Engineer: A phenylalanine on a strand, beside a helix rich in glutamine and aliphatic residues, marks our site on a DUF960 domain-containing protein from Bacillales.

The target is: MFEPNKLFYMTRAIAEELPVEHQQFIVQYILKHHQQLTDYLQIFEFYIEDDQQWFIQRQEEPERETTIFVELTTARPIERKVWIMDQVDHVMMLFPEDY

The starting antibody Fv is: VH: QVQLQQSGPRLVRPSQTLSLTCAISGDSITSDLVTWNWIRQSPSRGLEWLGYTAYYGEWYNDYAVSVKSRITVNPDTSRNQFTLQLNSVTPEDTALYYCARIDNLLSFDYWGQGTLVTVSS VL: QSALTQPASVSGSPGQSITISCTGTSSDIGGYNYVSWYQQHPDKAPKVLLYYNNQRASGVSSRFSGSKSGNTASLTISGLQAEDQADYHCSSGGWWTGTVFGGGTKLTVL

Analyst: Every structure and outcome here is computed, with nothing measured in a lab. Numbering runs sequentially along each chain. Binder residues are called heavy or light, and all others are the target's. Each round starts from the template, the best design so far.

Engineer: Light Tyr32, in CDR-L1, has no consistent target contact. Is binding lost with light Y32D?

Analyst: Yes, predicted binding declines, and no reliable pose emerges. The contacts don't explain why.

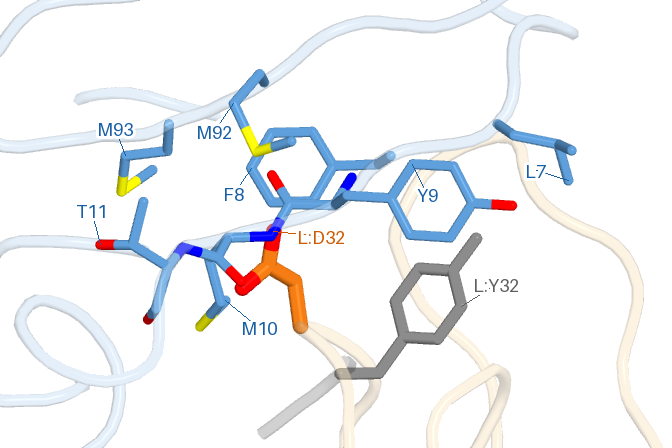
Light Y32D overlaid on the template's pose near Phe8 and Met10, with the old side chain gray, the new one orange and target residues blue. Throughout, dashed lines are the polar contacts of just the one model drawn; the description keeps to bonds found in a majority of the models.

Engineer: Light Trp95, in CDR-L3, rests on Val27. Tell me whether the light W95Y variant gains or loses affinity.

Analyst: Neither; predicted affinity is about the same, so the template stays. Tyrosine hydrogen-bonds to Gln24 and lies against Gln24, Val27 and Leu31, perhaps compensating for its smaller ring.

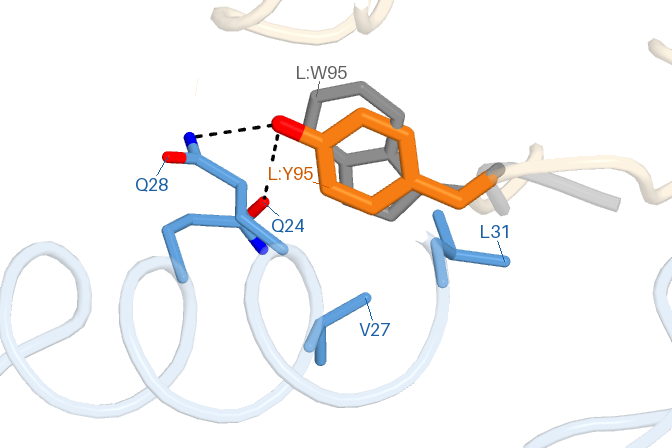
Light W95Y with Gln24, Val27 and Leu31.

Engineer: Heavy Asp32, in CDR-H1, grazes Lys32. Light Tyr34, in CDR-L1, covers Val20 and hydrogen-bonds to Gln23. How would you describe the impact of heavy D32Y plus light Y34S?

Analyst: Negative, by prediction, with no dependable pose. Serine is probably too short to replace those contacts, though losing the charge near Lys32 could also matter.

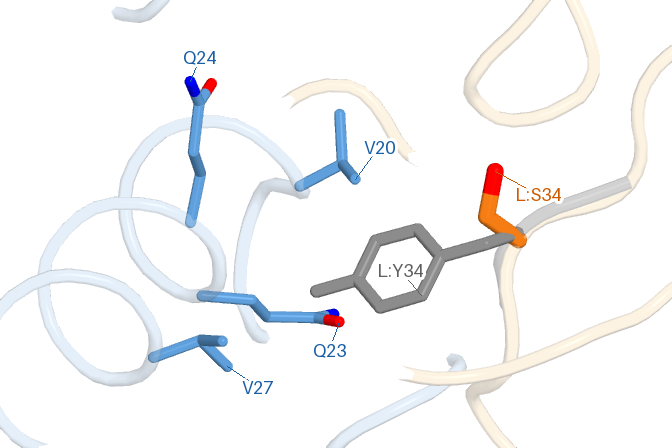
Light Y34S overlaid on the template's pose near Val20 and Gln23.

Engineer: Light Trp96, in CDR-L3, contacts Pro4, Asn5, Lys6, Phe8, Val27 and Leu31, hydrogen-bonding to the Pro4 and Lys6 backbones. What happens if we combine light W96Y with light Y32D?

Analyst: Modelled binding gets weaker, and placement becomes uncertain. Tyrosine may not bridge loop, strand and helix as tryptophan does, but light Y32D already hurts alone.

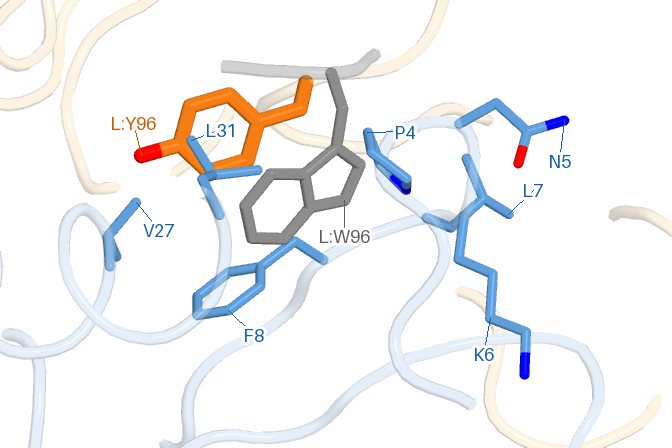
Light W96Y with Pro4, Lys6 and Phe8.

Engineer: Light Tyr52, in CDR-L2, touches Val20 and Gln24, hydrogen-bonding to the latter. Does the variant with light Y52Q and light Y32F lose affinity?

Analyst: Yes, predicted affinity drops, without a clear pose. Flexible glutamine may cover Val20 poorly, though neither replacement is isolated.

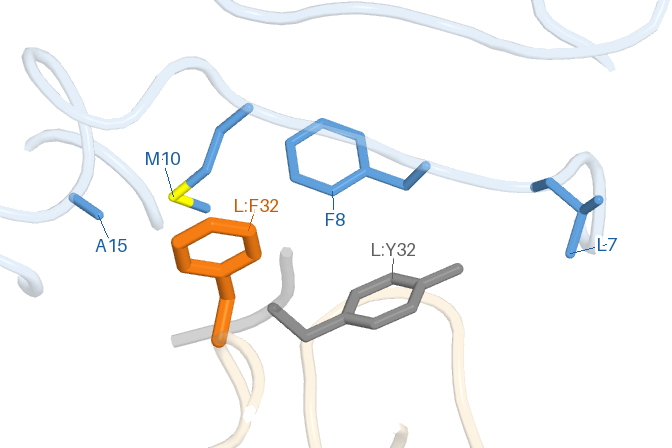
Light Y32F with Phe8, Met10 and Ala15.

Engineer: Heavy Leu33, in CDR-H1, meets Gln28 and Leu31, while light Ser27, in CDR-L1, skims Tyr9. Is binding lost with heavy L33Y and light S27Y?

Analyst: No, it's predicted to be preserved, and the template stays. Heavy Tyr33 keeps only Gln28, and light Tyr27 finds no lasting partner, so the rings apparently add little.

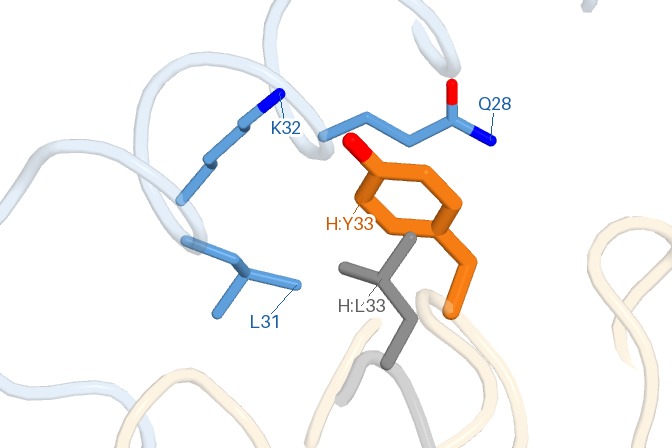
Heavy L33Y with Gln28, Leu31 and Lys32.

Engineer: Light Gly31, in CDR-L1, brushes Tyr9 and Met10, and light Trp96 bridges loop and helix. Tell me whether light G31E with light W96P gains or loses affinity.

Analyst: It loses predicted affinity and has no convincing pose. Proline lacks the broad ring and its hydrogen-bond donor, a plausible cause, although the glutamate may contribute.

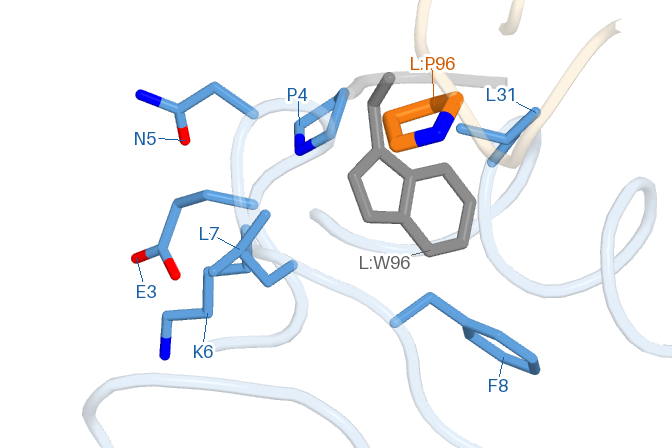
Light W96P with Pro4, Lys6 and Phe8.

Engineer: Heavy Leu105, in CDR-H3, just reaches Gln24, while light Tyr34 engages Val20 and Gln23. How would you describe heavy L105Y plus light Y34V?

Analyst: Most likely negative for computed binding, with the pose unresolved. Valine cannot supply the hydrogen bond to Gln23, but added bulk on the heavy chain might also interfere.

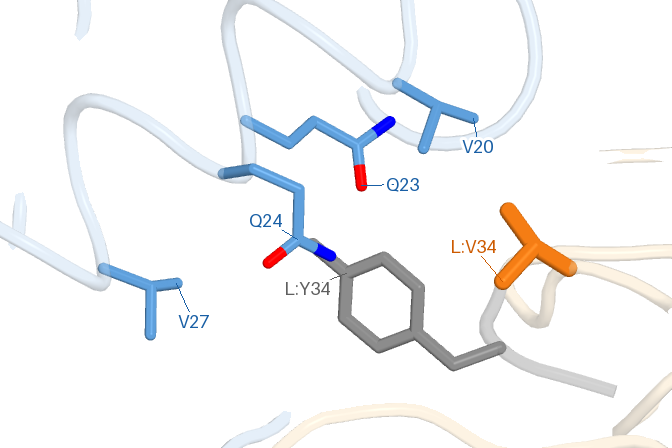
Light Y34V with Val20 and Gln23.

Engineer: Heavy Gly57, in CDR-H2, has no regular target partner. What happens if we go with heavy G57L?

Analyst: Predicted binding gets weaker, and no pose is trustworthy. Contacts offer no explanation; the loop may need glycine's backbone freedom.

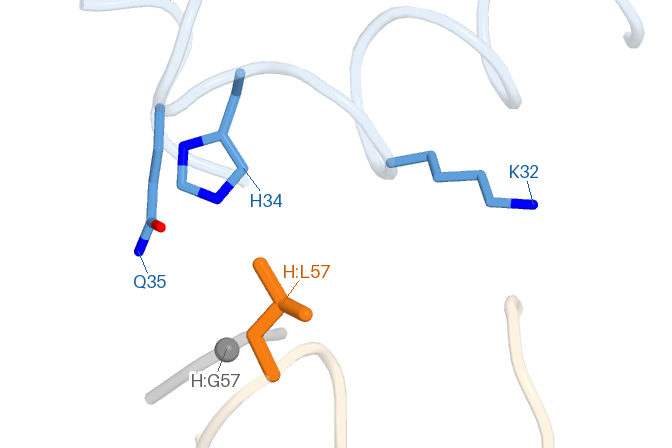
Heavy G57L with Lys32, His34 and Gln35.

Engineer: Light Thr97, in CDR-L3, touches Leu7, while light Asn33, in CDR-L1, makes no stable contact. Does light N33G with light T97A lose affinity?

Analyst: No, expected affinity is preserved, and the template stays. Neither new residue holds a contact, suggesting that Leu7 is dispensable as a partner.

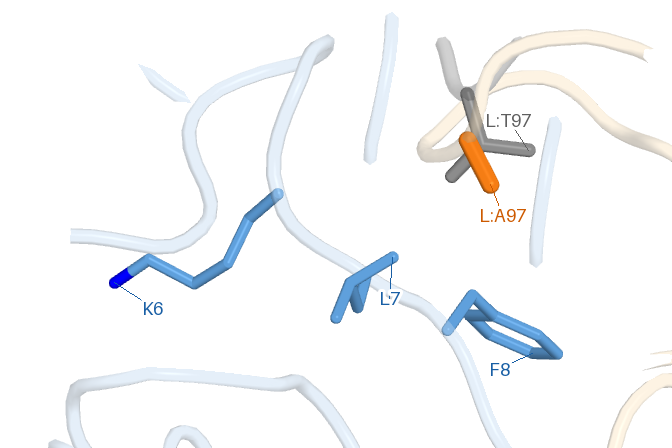
Light T97A with Lys6, Leu7 and Phe8.

Engineer: Heavy Asn104, in CDR-H3, only grazes Gln24 and Gln28. Is binding lost with heavy N104L?

Analyst: No, a large gain is predicted, and this becomes the template. Leucine settles against both glutamines, probably because their methylene groups suit a nonpolar neighbour. Elsewhere, heavy Tyr60 in CDR-H2 gains Asn5, and light Thr97 leaves Leu7.

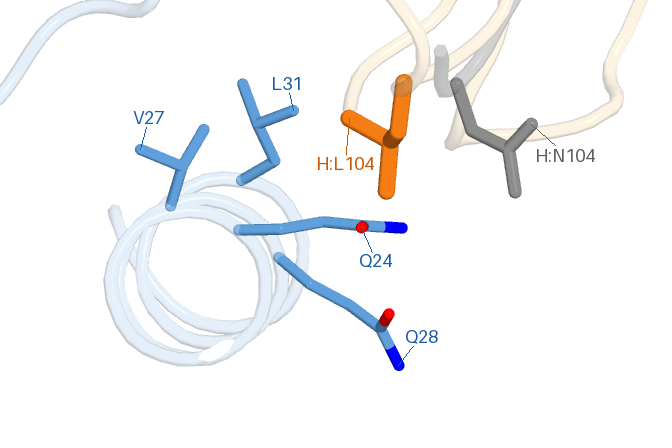
Heavy N104L with Gln24, Val27 and Gln28.

Engineer: Light Tyr34 and light Tyr52 share Val20 and hydrogen-bond to Gln23 and Gln24, respectively. Tell me whether light Y34A with light Y52P gains or loses affinity.

Analyst: It loses a great deal of predicted affinity, leaving no credible pose. Removing both rings probably uncovers Val20 and costs both bonds, and proline may distort its loop.

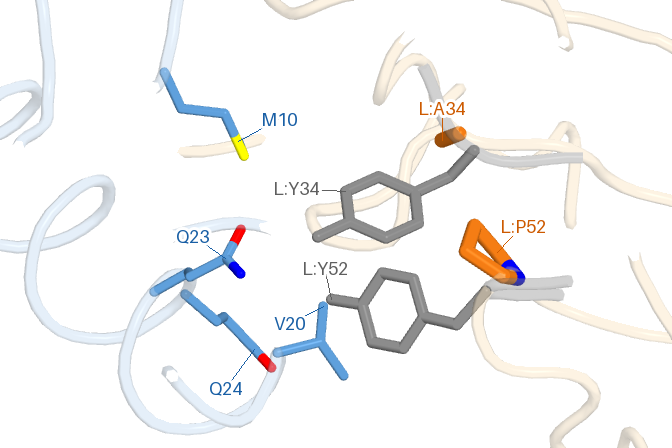
Light Y34A and Y52P overlaid on the template's pose near Val20, Gln23 and Gln24.

Engineer: Heavy Glu58, in CDR-H2, brushes Gln35, and light Gly94, in CDR-L3, lacks a steady partner. How would you describe heavy E58D plus light G94L?

Analyst: Positive, by prediction, so both enter the template. Light Leu94 reaches Phe8 and Met10, while heavy Asp58 still only brushes Gln35. Heavy Tyr60 gains Glu3, the heavy Asn61 backbone bonds to Asn5, and Met10 trades light Tyr32 for light Tyr34. Covering the hydrophobic strand plausibly helps, but the replacements aren't separated.

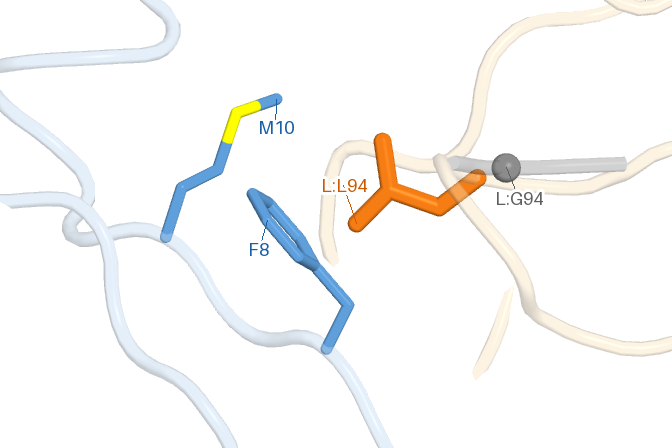
Light G94L with Phe8 and Met10.

Engineer: Light Tyr34 now touches Met10 besides Val20 and Gln23, and heavy Asp58 skims Gln35. What happens with heavy D58F and light Y34K?

Analyst: Modelled binding gets far weaker, with no settled pose. A charge between methionine and valine is probably costly, though the phenylalanine may share the blame.

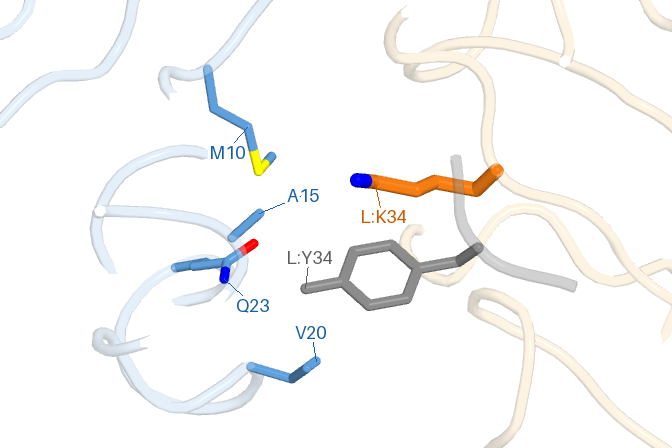
Light Y34K with Met10, Val20 and Gln23.

Engineer: Light Tyr32 now lies against Arg12 and Ala15, and light Tyr34 keeps its partners. Does light Y32F with light Y34M lose affinity?

Analyst: Yes, predicted affinity falls sharply. Light Phe32 shifts to Tyr9, Met10 and Thr11, while light Met34 keeps only Met10. Heavy Leu105 gains Gln24, but heavy Tyr56 loses Leu31, and heavy Tyr60 loses Glu3 and Asn5. Giving up the Val20 contact and Gln23 bond may matter, though both replacements could contribute.

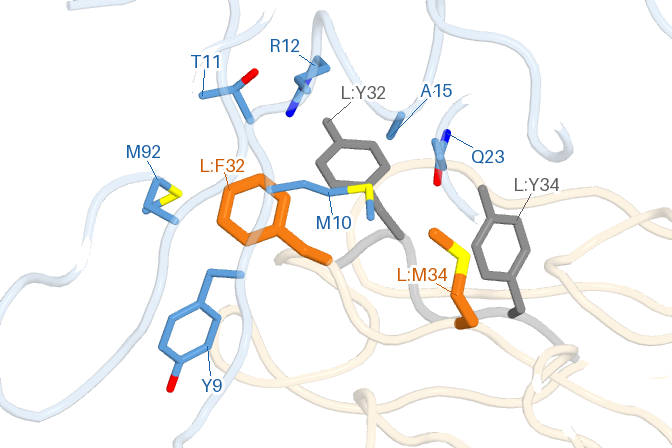
Light Y32F and Y34M with Met10, Arg12 and Gln23.

Engineer: Heavy Tyr56, in CDR-H2, contacts Pro4 and Leu31, and its backbone bonds to His34. Light Leu94 covers Phe8 and Met10. Is binding lost with heavy Y56F and light L94I?

Analyst: No, a gain is predicted, and both join the template. Heavy Phe56 keeps the same contacts, so the hydroxyl seems unnecessary. Light Ile94 retains only Phe8, and the heavy Asn61 bond to Asn5 disappears. These contacts don't explain the gain.

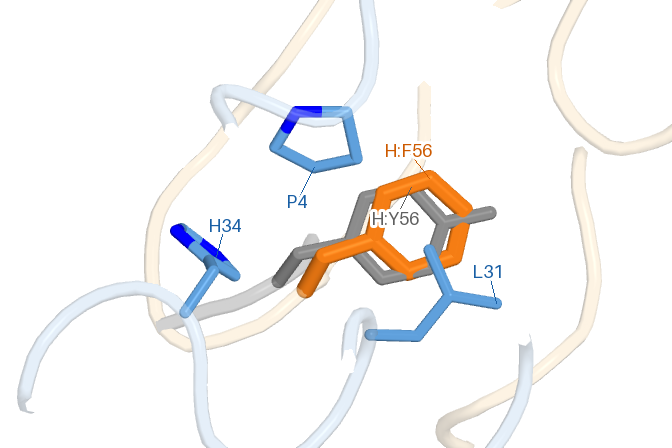
Heavy Y56F with Pro4, Leu31 and His34.

Engineer: Heavy Asn61, in CDR-H2, now hardly reaches Asn5. Tell me whether heavy N61L gains or loses affinity.

Analyst: It loses predicted affinity by a wide margin. Leucine also just grazes Asn5, but heavy Tyr60 loses Asn5 and light Tyr34 loses Met10. Asparagine may help indirectly by positioning the loops.

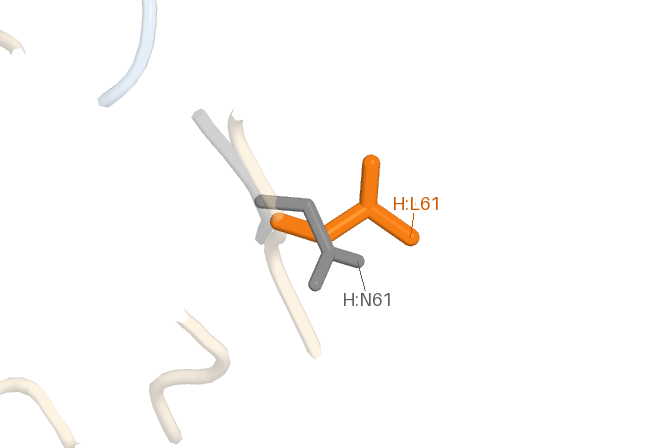
Heavy N61L, with no target residue close enough to draw.

Engineer: Which design is best overall?

Analyst: The one carrying heavy Y56F, E58D and N104L with light G94I. Its modelled interface is confident, and its predicted binding is far better than at the start.

Its sequence is: VH: QVQLQQSGPRLVRPSQTLSLTCAISGDSITSDLVTWNWIRQSPSRGLEWLGYTAYFGDWYNDYAVSVKSRITVNPDTSRNQFTLQLNSVTPEDTALYYCARIDLLLSFDYWGQGTLVTVSS VL: QSALTQPASVSGSPGQSITISCTGTSSDIGGYNYVSWYQQHPDKAPKVLLYYNNQRASGVSSRFSGSKSGNTASLTISGLQAEDQADYHCSSGIWWTGTVFGGGTKLTVL

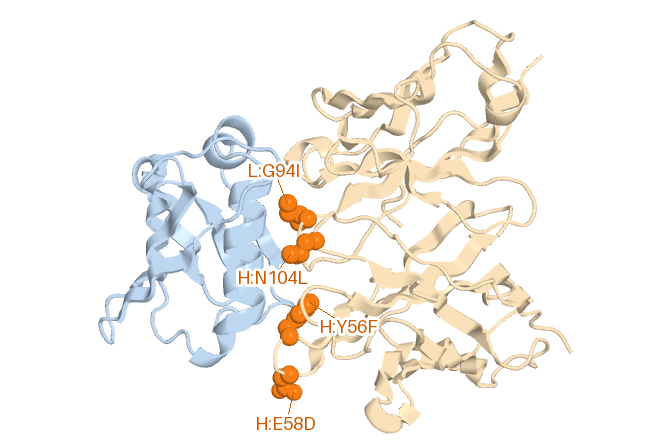
The final complex, with the target pale blue, the binder pale orange and side chains that differ from the start as orange spheres.

Engineer: What does this target want from a binder?

Analyst: The predictions favor aromatic coverage supported by aliphatic side chains. Light Trp96 spans the Pro4 loop, Phe8 and the helix, and light position 95 accepts tryptophan or tyrosine over Val27. Tyrosines suit light 34 and 52 around Val20, and light 32 near Arg12, while heavy Phe56 and heavy Tyr60 cover Pro4. Leucine at heavy 104, against Gln24 and Gln28, has the clearest individual support. A branched hydrophobic residue at light 94 beside Phe8 also looks favorable, though the evidence comes from paired replacements.

The predictions disfavor aspartate at light 32 and leucine in place of heavy Gly57 or heavy Asn61. They also argue against replacing light Tyr34, light Tyr52 or light Trp96, since every such variant fares worse, although each carries a second change.